Editing a minibinder against a phage XkdN-like protein

The target is a phage XkdN-like protein from Psychrobacter.

Target sequence: MKKIETKGVLDKAAILAFASNSALKVEKIELSEMGGEVYIKELTAGEREALEKQMQSQTDKNAVRATVFVHSVCNADGELMFNVEDIEAIKQLPSRPVIKVFNRSNEINGITPEQVDTAEKNS

Starting binder sequence: SKEEKKELEELLEEMWKLMKLNEDLSPEELDPVIDLIMFADMILDSDDEDEEEEKEMERLIKAMRRFIEKLKEQLKKKSQ

Predicted structure:
């Protein structure tokens, strides 16, 4: 068999297989400051667009973390527990559990240095 | 560094304002702006001082500066 000579550029089949193999995550995380656990989910592309629209429509830059919270936190079946009307209530929670959810949601939803590079090149 | 974090905070605030003023961004235009805002928020909350995070912060600052200029150009066209 001929030795692989490319640098591992992903083709269409590899990309689609990766998406099919990465079943959307529902991950349990501990919020010890609140005395319990919650689930957070990997967003579909459509759910991500809804998050982005909500983020852009807000006048309060300090609601970023709460917005991610209501779009990510779910029950064990992946059903969101909150809606956009709950954002102001989430802002009243202790900051550390909200930040923990925010950071972990970003990690599982692919906020990475590679995404920053991609955004720069496509602009 | 403290100087880079202060610059990142200023860029984040400016990018937020420009995103809000550019109400007609398409999903393709909005997605990278939101990614940069969320990543900047993550970096600013980090207490890590290692070399990899410092490199990520420098790359992020450069990317945000470029996007801010792009958003300003789009607003200039609308204000004509």
């Amino acid at each position: 068999m001929k030795k692989i000579e490319t640098k591992g550029v992903l083709d269409k089949a590899a990309i689609l297989a990766f998406a099919s193999n990465s079943a959307l995550k529902v991950e349990k995380i501990e919020l010890s400051e609140m005395g319990g656990e919650v689930y957070i989910k990997e967003l579909t592309a459509g759910e991500r667009e809804a998050l982005e629209k909500q983020m852009q429509s807000q006048t309060d830059k300090n609601a970023v973390r709460a917005t991610v919270f209501v779009h990510s936190v779910c029950n064990a079946d992946g059903e969101l527990m909150f809606n956009v009307e709950d954002i102001e209530a989430i802002k009243q929670l202790p900051s550390r559990p909200v930040i923990k959810v925010f950071n972990r949601s970003n990690e599982i939803n692919g906020i990475t240095p590679e995404q920053v590079d991609t955004a720069e090149k496509n602009s | 560094s403290k100087e880079e974090k202060k610059e990142l905070e200023e860029l984040l605030e400016e990018m937020w304002k420009l995103m809000k003023l550019n109400e007609d961004l398409s999903p393709e235009e909005l997605d990278p702006v939101i990614d940069l805002i969320m990543f900047a928020d993550m970096i600013l909350d980090s207490d890590d001082e290692d070399e990899e995070e410092e490199k990520e912060m420098e790359r992020l600052i450069k990317a945000m500066r470029r996007f801010i200029e792009k958003l300003k150009e789009q607003l200039k066209k609308k204000s004509q």

Every structure here, and every verdict on whether an edit strengthens, weakens or preserves binding, is computed rather than measured.

1. Do the binder edits K to R at position 20 and L to E at position 36 favour or disfavour binding? Result: They are predicted to disfavour it, so the start remains the working design. K20, in the binder's first helix, hydrogen-bonds to the backbone of target Q56 and Q58, while L36, in its second, rests against target V116. The variant has no reliable modelled placement, but a charge beside a nonpolar valine is a plausible cause.

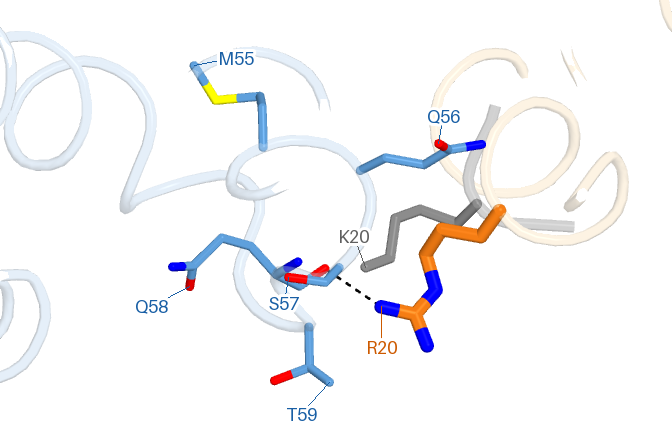
K to R at position 20 near target Q56 and Q58, with the old side chain gray, the new one orange and target residues blue. Each close-up shows one of several predicted models, with close polar atoms joined by dashes; the text follows the consensus of the predictions, so the two can differ.

2. Would a variant with E to A at position 13 and K to R at position 20 bind less well than the working design? Result: No, it is predicted to bind about as well, and is not kept. In the first helix, A13 replaces a salt bridge to target K61 with simple packing. R20 keeps the backbone hydrogen bonds and adds one to target S57. Its tolerance here points to E36 as the trouble in step 1.

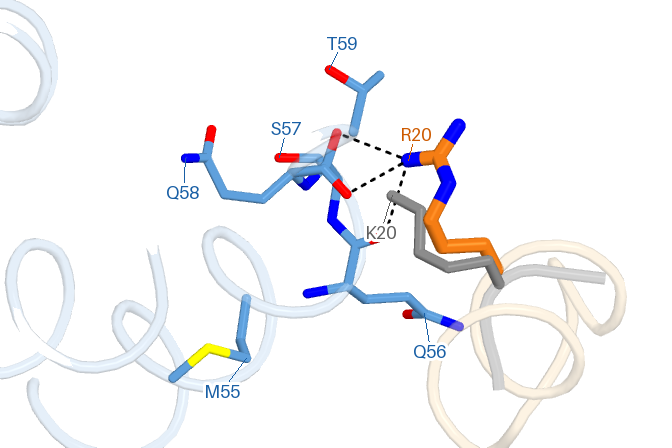
K to R at position 20, with target M55 through T59.

3. Does M to H at position 19 damage binding? Result: It does; predicted binding suffers greatly, and the edit is dropped. M19, in the first helix, lies against target Q56. With histidine the complex cannot be modelled with confidence, so no new contacts explain the loss. Perhaps a rigid ring cannot fit where a flexible chain does.

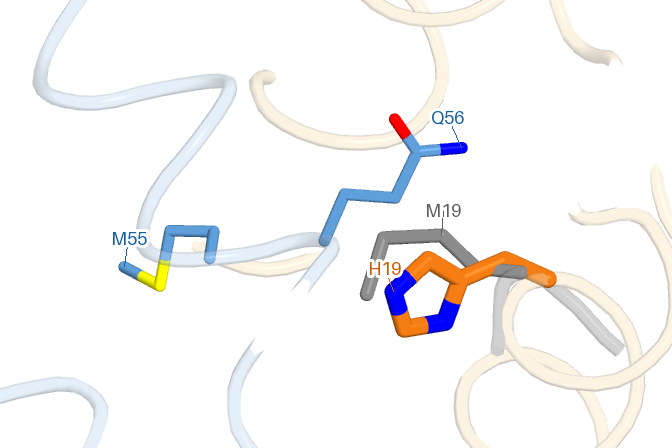
M to H at position 19, with target M55 and Q56.

4. Are L to A at position 30, L to R at position 60 and R to F at position 66 likely to be harmful? Result: Yes, the prediction is far worse, and the working design stays. L30, in the second helix, touches target E52 and Q56. In the third helix, binder L60 has no stable contact and R66 forms a salt bridge with target E120. Alanine offers less packing and phenylalanine no charge, but the variant's placement is too uncertain to assign blame.

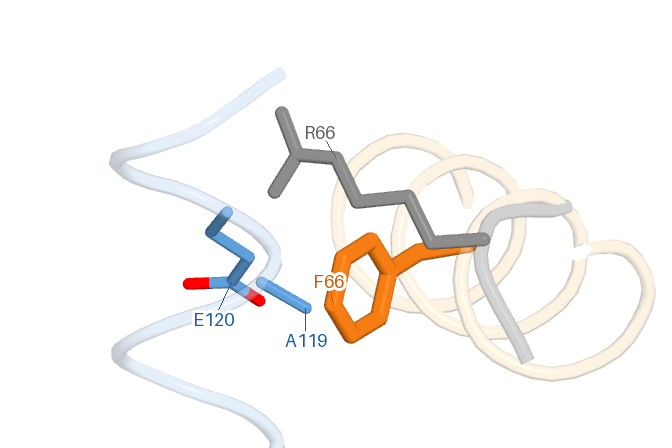
R to F at position 66, with target A119 and E120.

5. Does N to L at position 22 favour or disfavour binding? Result: Neither, by prediction, so N22 stays. This loop residue hydrogen-bonds to target Q56 through its backbone. L22 loses the bond, but the backbone of binder E23 picks it up, which may explain the even outcome.

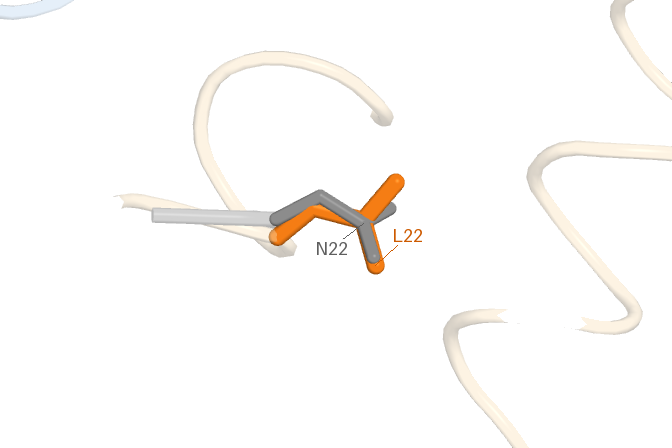
N to L at position 22, with no target residue near enough to draw.

6. Would a variant with D to N at position 35 and F to I at position 39 bind less well? Result: No, it is predicted to bind better, and becomes the working design. Both sit in the second helix. N35 turns a salt bridge with target R48 into a hydrogen bond. I39 keeps the phenylalanine's contacts with target I111, T112 and P113 and adds V116. A compact branched chain may suit this largely nonpolar patch, though neither edit is tested alone.

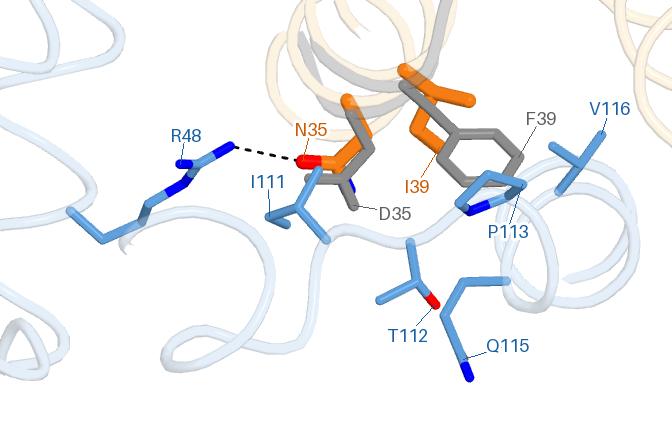
F to I at position 39 and D to N at position 35, with target R48, I111, P113 and V116.

7. Does D to Q at position 41 damage binding? Result: It doesn't; predicted binding improves, and Q41 joins the working design. This second-helix position gives up its salt bridge with target R65 but still presses against R65 and target F102. A longer, neutral chain probably costs less to bury beside an aromatic ring than a charged one.

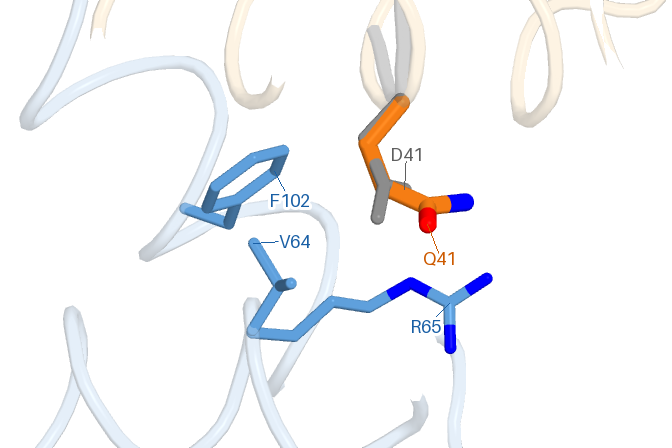
D to Q at position 41, with target V64, R65 and F102.

8. Are D to A at position 31, I to K at position 34 and R to F at position 66 likely to be harmful? Result: Yes, they are expected to be very harmful, and are discarded. In the second helix, A31 loses the salt bridge to target R48. K34 hydrogen-bonds to the backbone of target E52 but abandons the isoleucine's packing on target M55. F66 reaches target S123, where R66 now has no lasting contact. Binder M19 and N22 also lose their backbone bonds to target Q56. A charge at a nonpolar packing site may be disruptive, but the edits cannot be separated.

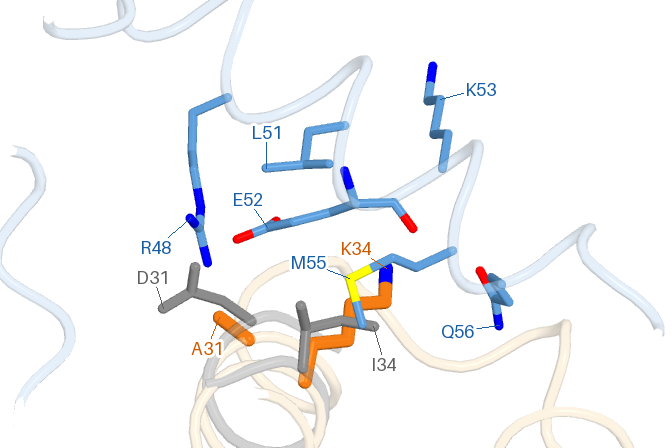
I to K at position 34 and D to A at position 31, with target R48, E52 and M55.

9. Does R to K at position 66 favour or disfavour binding? Result: It is predicted to do neither, and R66 stays. The arginine has no lasting partner and the lysine only grazes target E120, so this charge-preserving swap changes little.

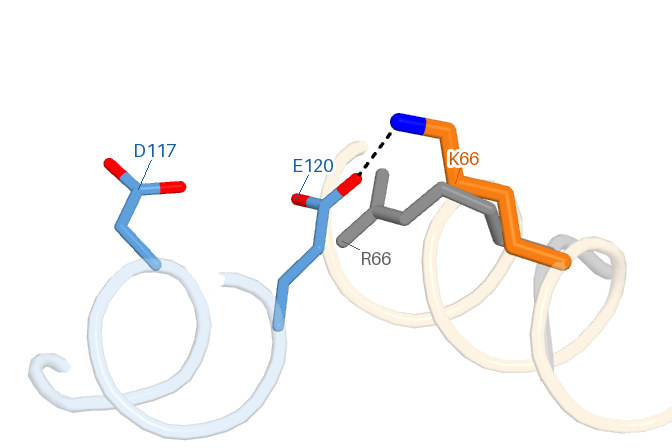
R to K at position 66, with target D117 and E120.

10. Would a variant with E to D at position 13, M to Q at position 19 and D to N at position 31 bind less well? Result: No, about as well in the model, and it is not adopted. D13 adds a salt bridge to target K61, which E13 now merely touches. Q19 preserves the packing and backbone bond to target Q56, consistent with a need for flexibility there. N31 gives up the salt bridge to target R48 but replaces a like-charge approach to target E52 with a hydrogen bond, so gains and losses may cancel.

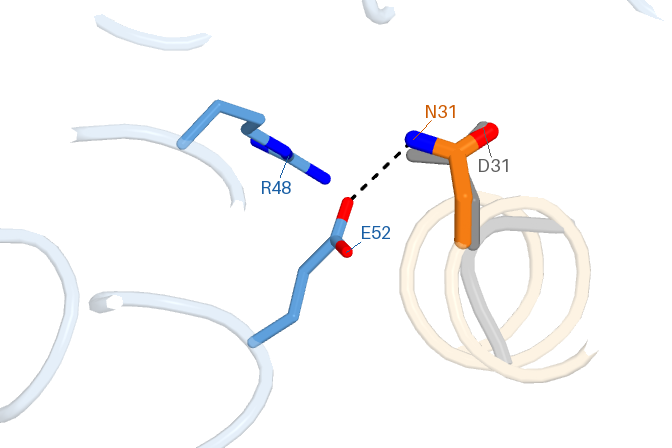
D to N at position 31, with target R48 and E52.

11. Do E to R at position 13 and E to D at position 23 damage binding? Result: They don't; predicted binding is stable, and the working design is unchanged. R13 lies against target K61 as glutamate does, and loop position 23 only brushes target Q56 either way. Charge at position 13 seems to matter little.

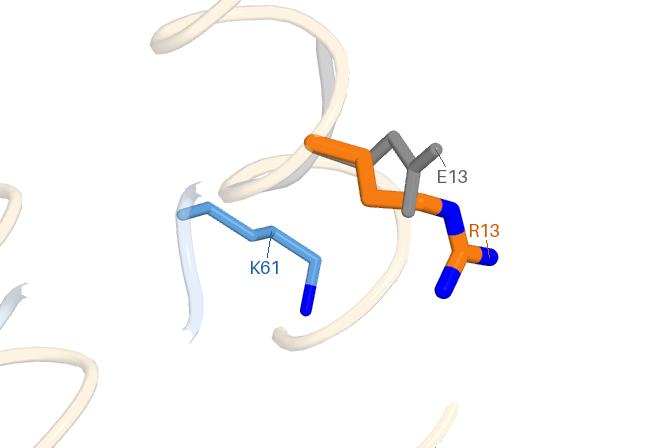
E to R at position 13, with target K61.

12. Is E to K at position 23 likely to be harmful? Result: No, it is predicted to be neutral, and is not taken up here. Either side chain just skims target Q56, so reversing the charge has little to act on.

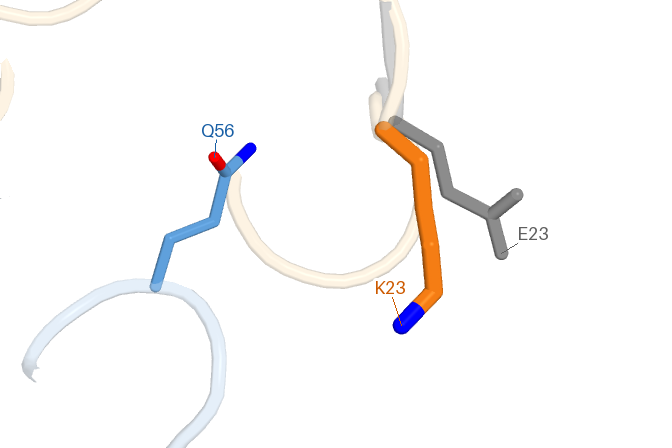
E to K at position 23, with target Q56.

13. Do W to M at position 16, K to H at position 20 and E to K at position 23 favour or disfavour binding? Result: They are predicted to favour it, and all three enter the working design. In the first helix, M16 keeps the tryptophan's contacts with target D60, K61 and V64 but releases M55 and Q58. H20 keeps the backbone bond to target Q56, loses that to Q58, and settles against S57 and T59. Binder M19 now reaches target M55, and binder I37 target V64, so a slimmer residue 16 may let its neighbours close in. K23 still hardly touches the target and is neutral alone, suggesting the gain comes from position 16, 20 or both.

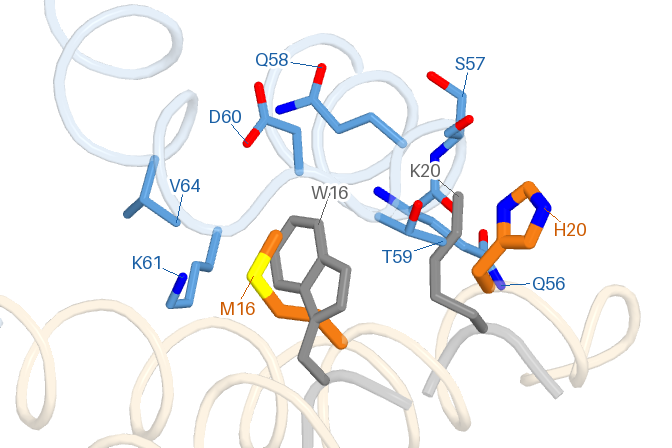
W to M at position 16 and K to H at position 20, with target Q56 through K61 and V64.

14. Would a variant with D to S at position 31 and R to K at position 66 bind less well? Result: No, the prediction is about level, and neither edit is kept. S31 hydrogen-bonds to target R48 and E52, apparently making up for the lost salt bridge to R48. Position 66 stays peripheral.

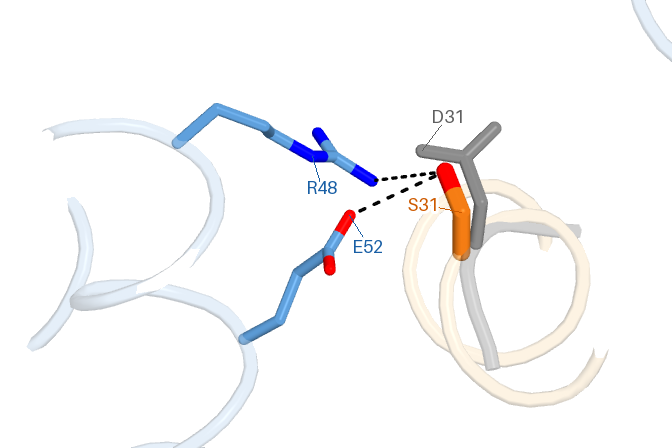
D to S at position 31, with target R48 and E52.

15. Do K to L at position 17, L to A at position 25 and D to E at position 45 damage binding? Result: They do; modelled binding suffers, and they are set aside. Position 17, in the first helix, and position 25, in the loop, only graze the target before and after. In the second helix, E45 retains the salt bridge to target R65 and the contact with I99, and adds packing on R65 and F102. Binder L30 loses touch with target E52, but the contacts do not clearly explain the decline.

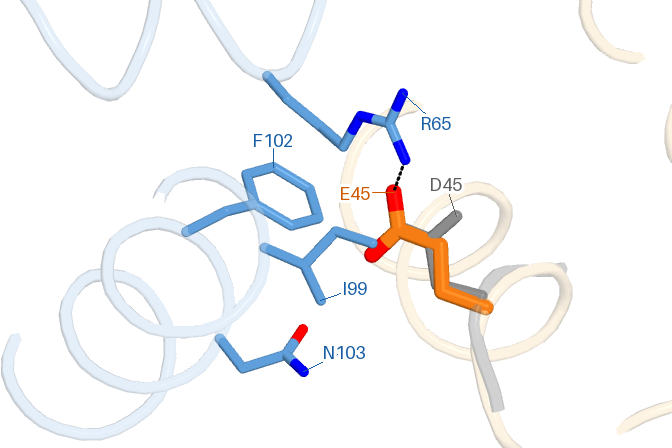
D to E at position 45, with target R65, I99, F102 and N103.

16. Are K to A at position 23, I to M at position 34 and D to Q at position 45 likely to be harmful? Result: Yes, predicted binding falls, and the working design stands. Position 23 remains marginal, and M34 adds target L51 to its contacts with E52 and M55. Q45 exchanges the salt bridge for hydrogen bonds to target R65 and N103. Lost charge could matter, but step 15 keeps it and also declines, so length at position 45 is another suspect.

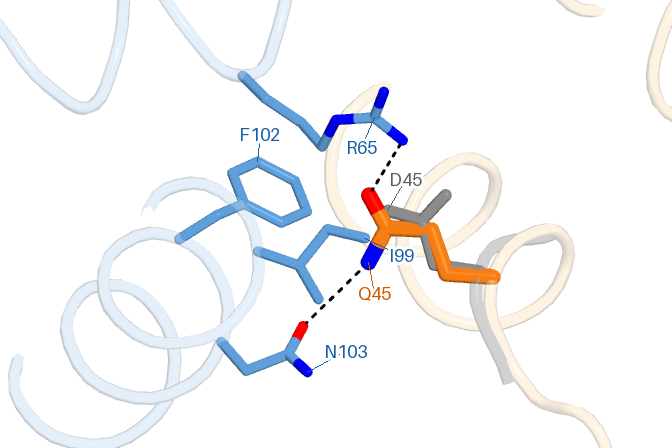
D to Q at position 45, with target R65, I99, F102 and N103.

17. Do I to L at position 34, Q to A at position 41 and A to Q at position 63 favour or disfavour binding? Result: They are predicted to disfavour it, and are not carried forward. L34 gains target R48 and L51, and Q63, in the third helix, now rests on target V116 and E120. A41, however, loses target V64 and R65, keeping only F102. The resulting gap may outweigh the additions, though no edit is isolated.

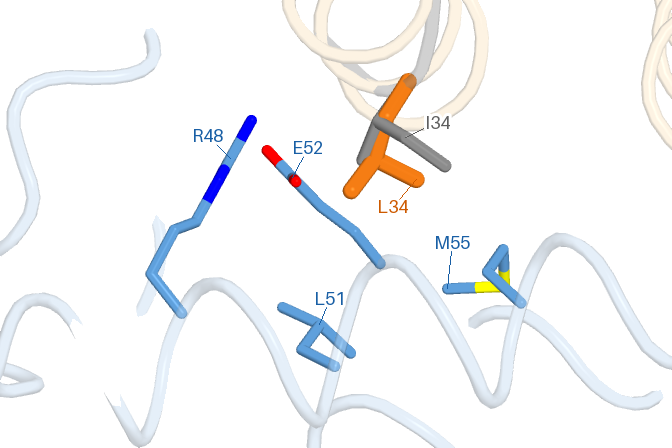
I to L at position 34, with target R48, L51, E52 and M55.

18. Would a variant with M to W at position 38 bind less well? Result: Yes, less well by prediction, so M38 stays. This second-helix methionine touches target L51 and I111; tryptophan keeps both and adds R48, M55, V68 and F102. The extra contacts do not explain the loss, but the bulky ring may crowd this hollow.

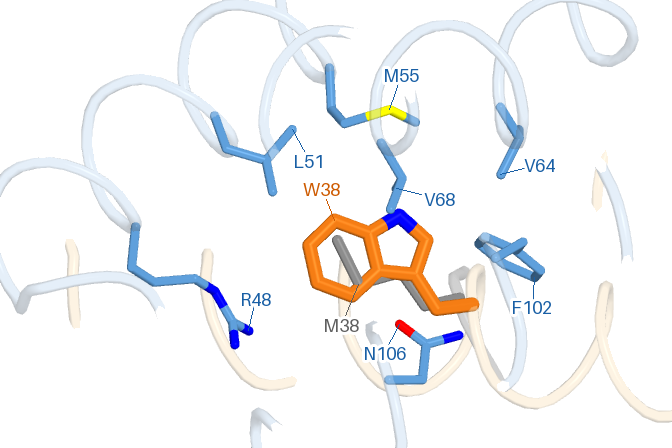
M to W at position 38, with target L51, M55, V68 and F102.

The best design overall comes from step 13 and carries the edits of steps 6, 7 and 13. It is predicted to bind far better than the start, with a confidently modelled interface.

Final binder sequence: SKEEKKELEELLEEMMKLMHLNKDLSPEELDPVINLIMIAQMILDSDDEDEEEEKEMERLIKAMRRFIEKLKEQLKKKSQ

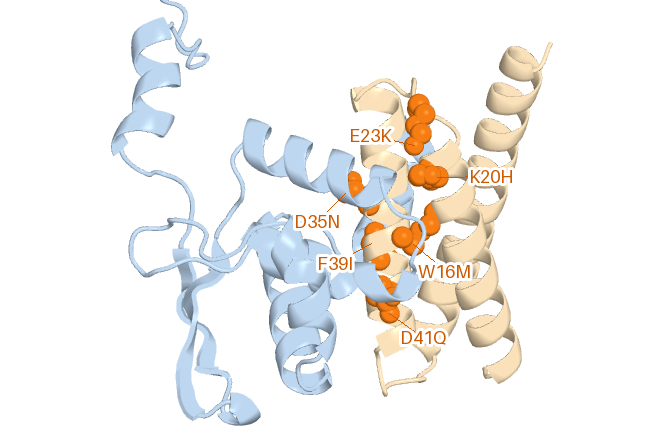
The whole final complex, with the target pale blue, the binder pale orange and side chains that differ from the start as orange spheres.

For this target, the predictions favour a second helix with moderately sized nonpolar side chains: binder I34 against target E52 and M55, M38 against L51 and I111, and I39 against I111 through P113 and V116. Beside these, they favour neutral Q41 over target R65 and F102, with binder D45 supplying the salt bridge to R65, and small polar residues at 31 and 35 facing target R48. In the first helix, they favour a flexible chain at 19 against target Q56, and M16 together with H20 along target Q56 to V64. Binder positions 13, 22 and 23 look tolerant.

The predictions argue against histidine at 19 and tryptophan at 38. Less certainly, since these edits come in groups, they disfavour charge at 36, replacing I34, shrinking residue 30 or 41, lengthening residue 45, and phenylalanine at 66. Fit appears to matter more than extra contacts or salt bridges.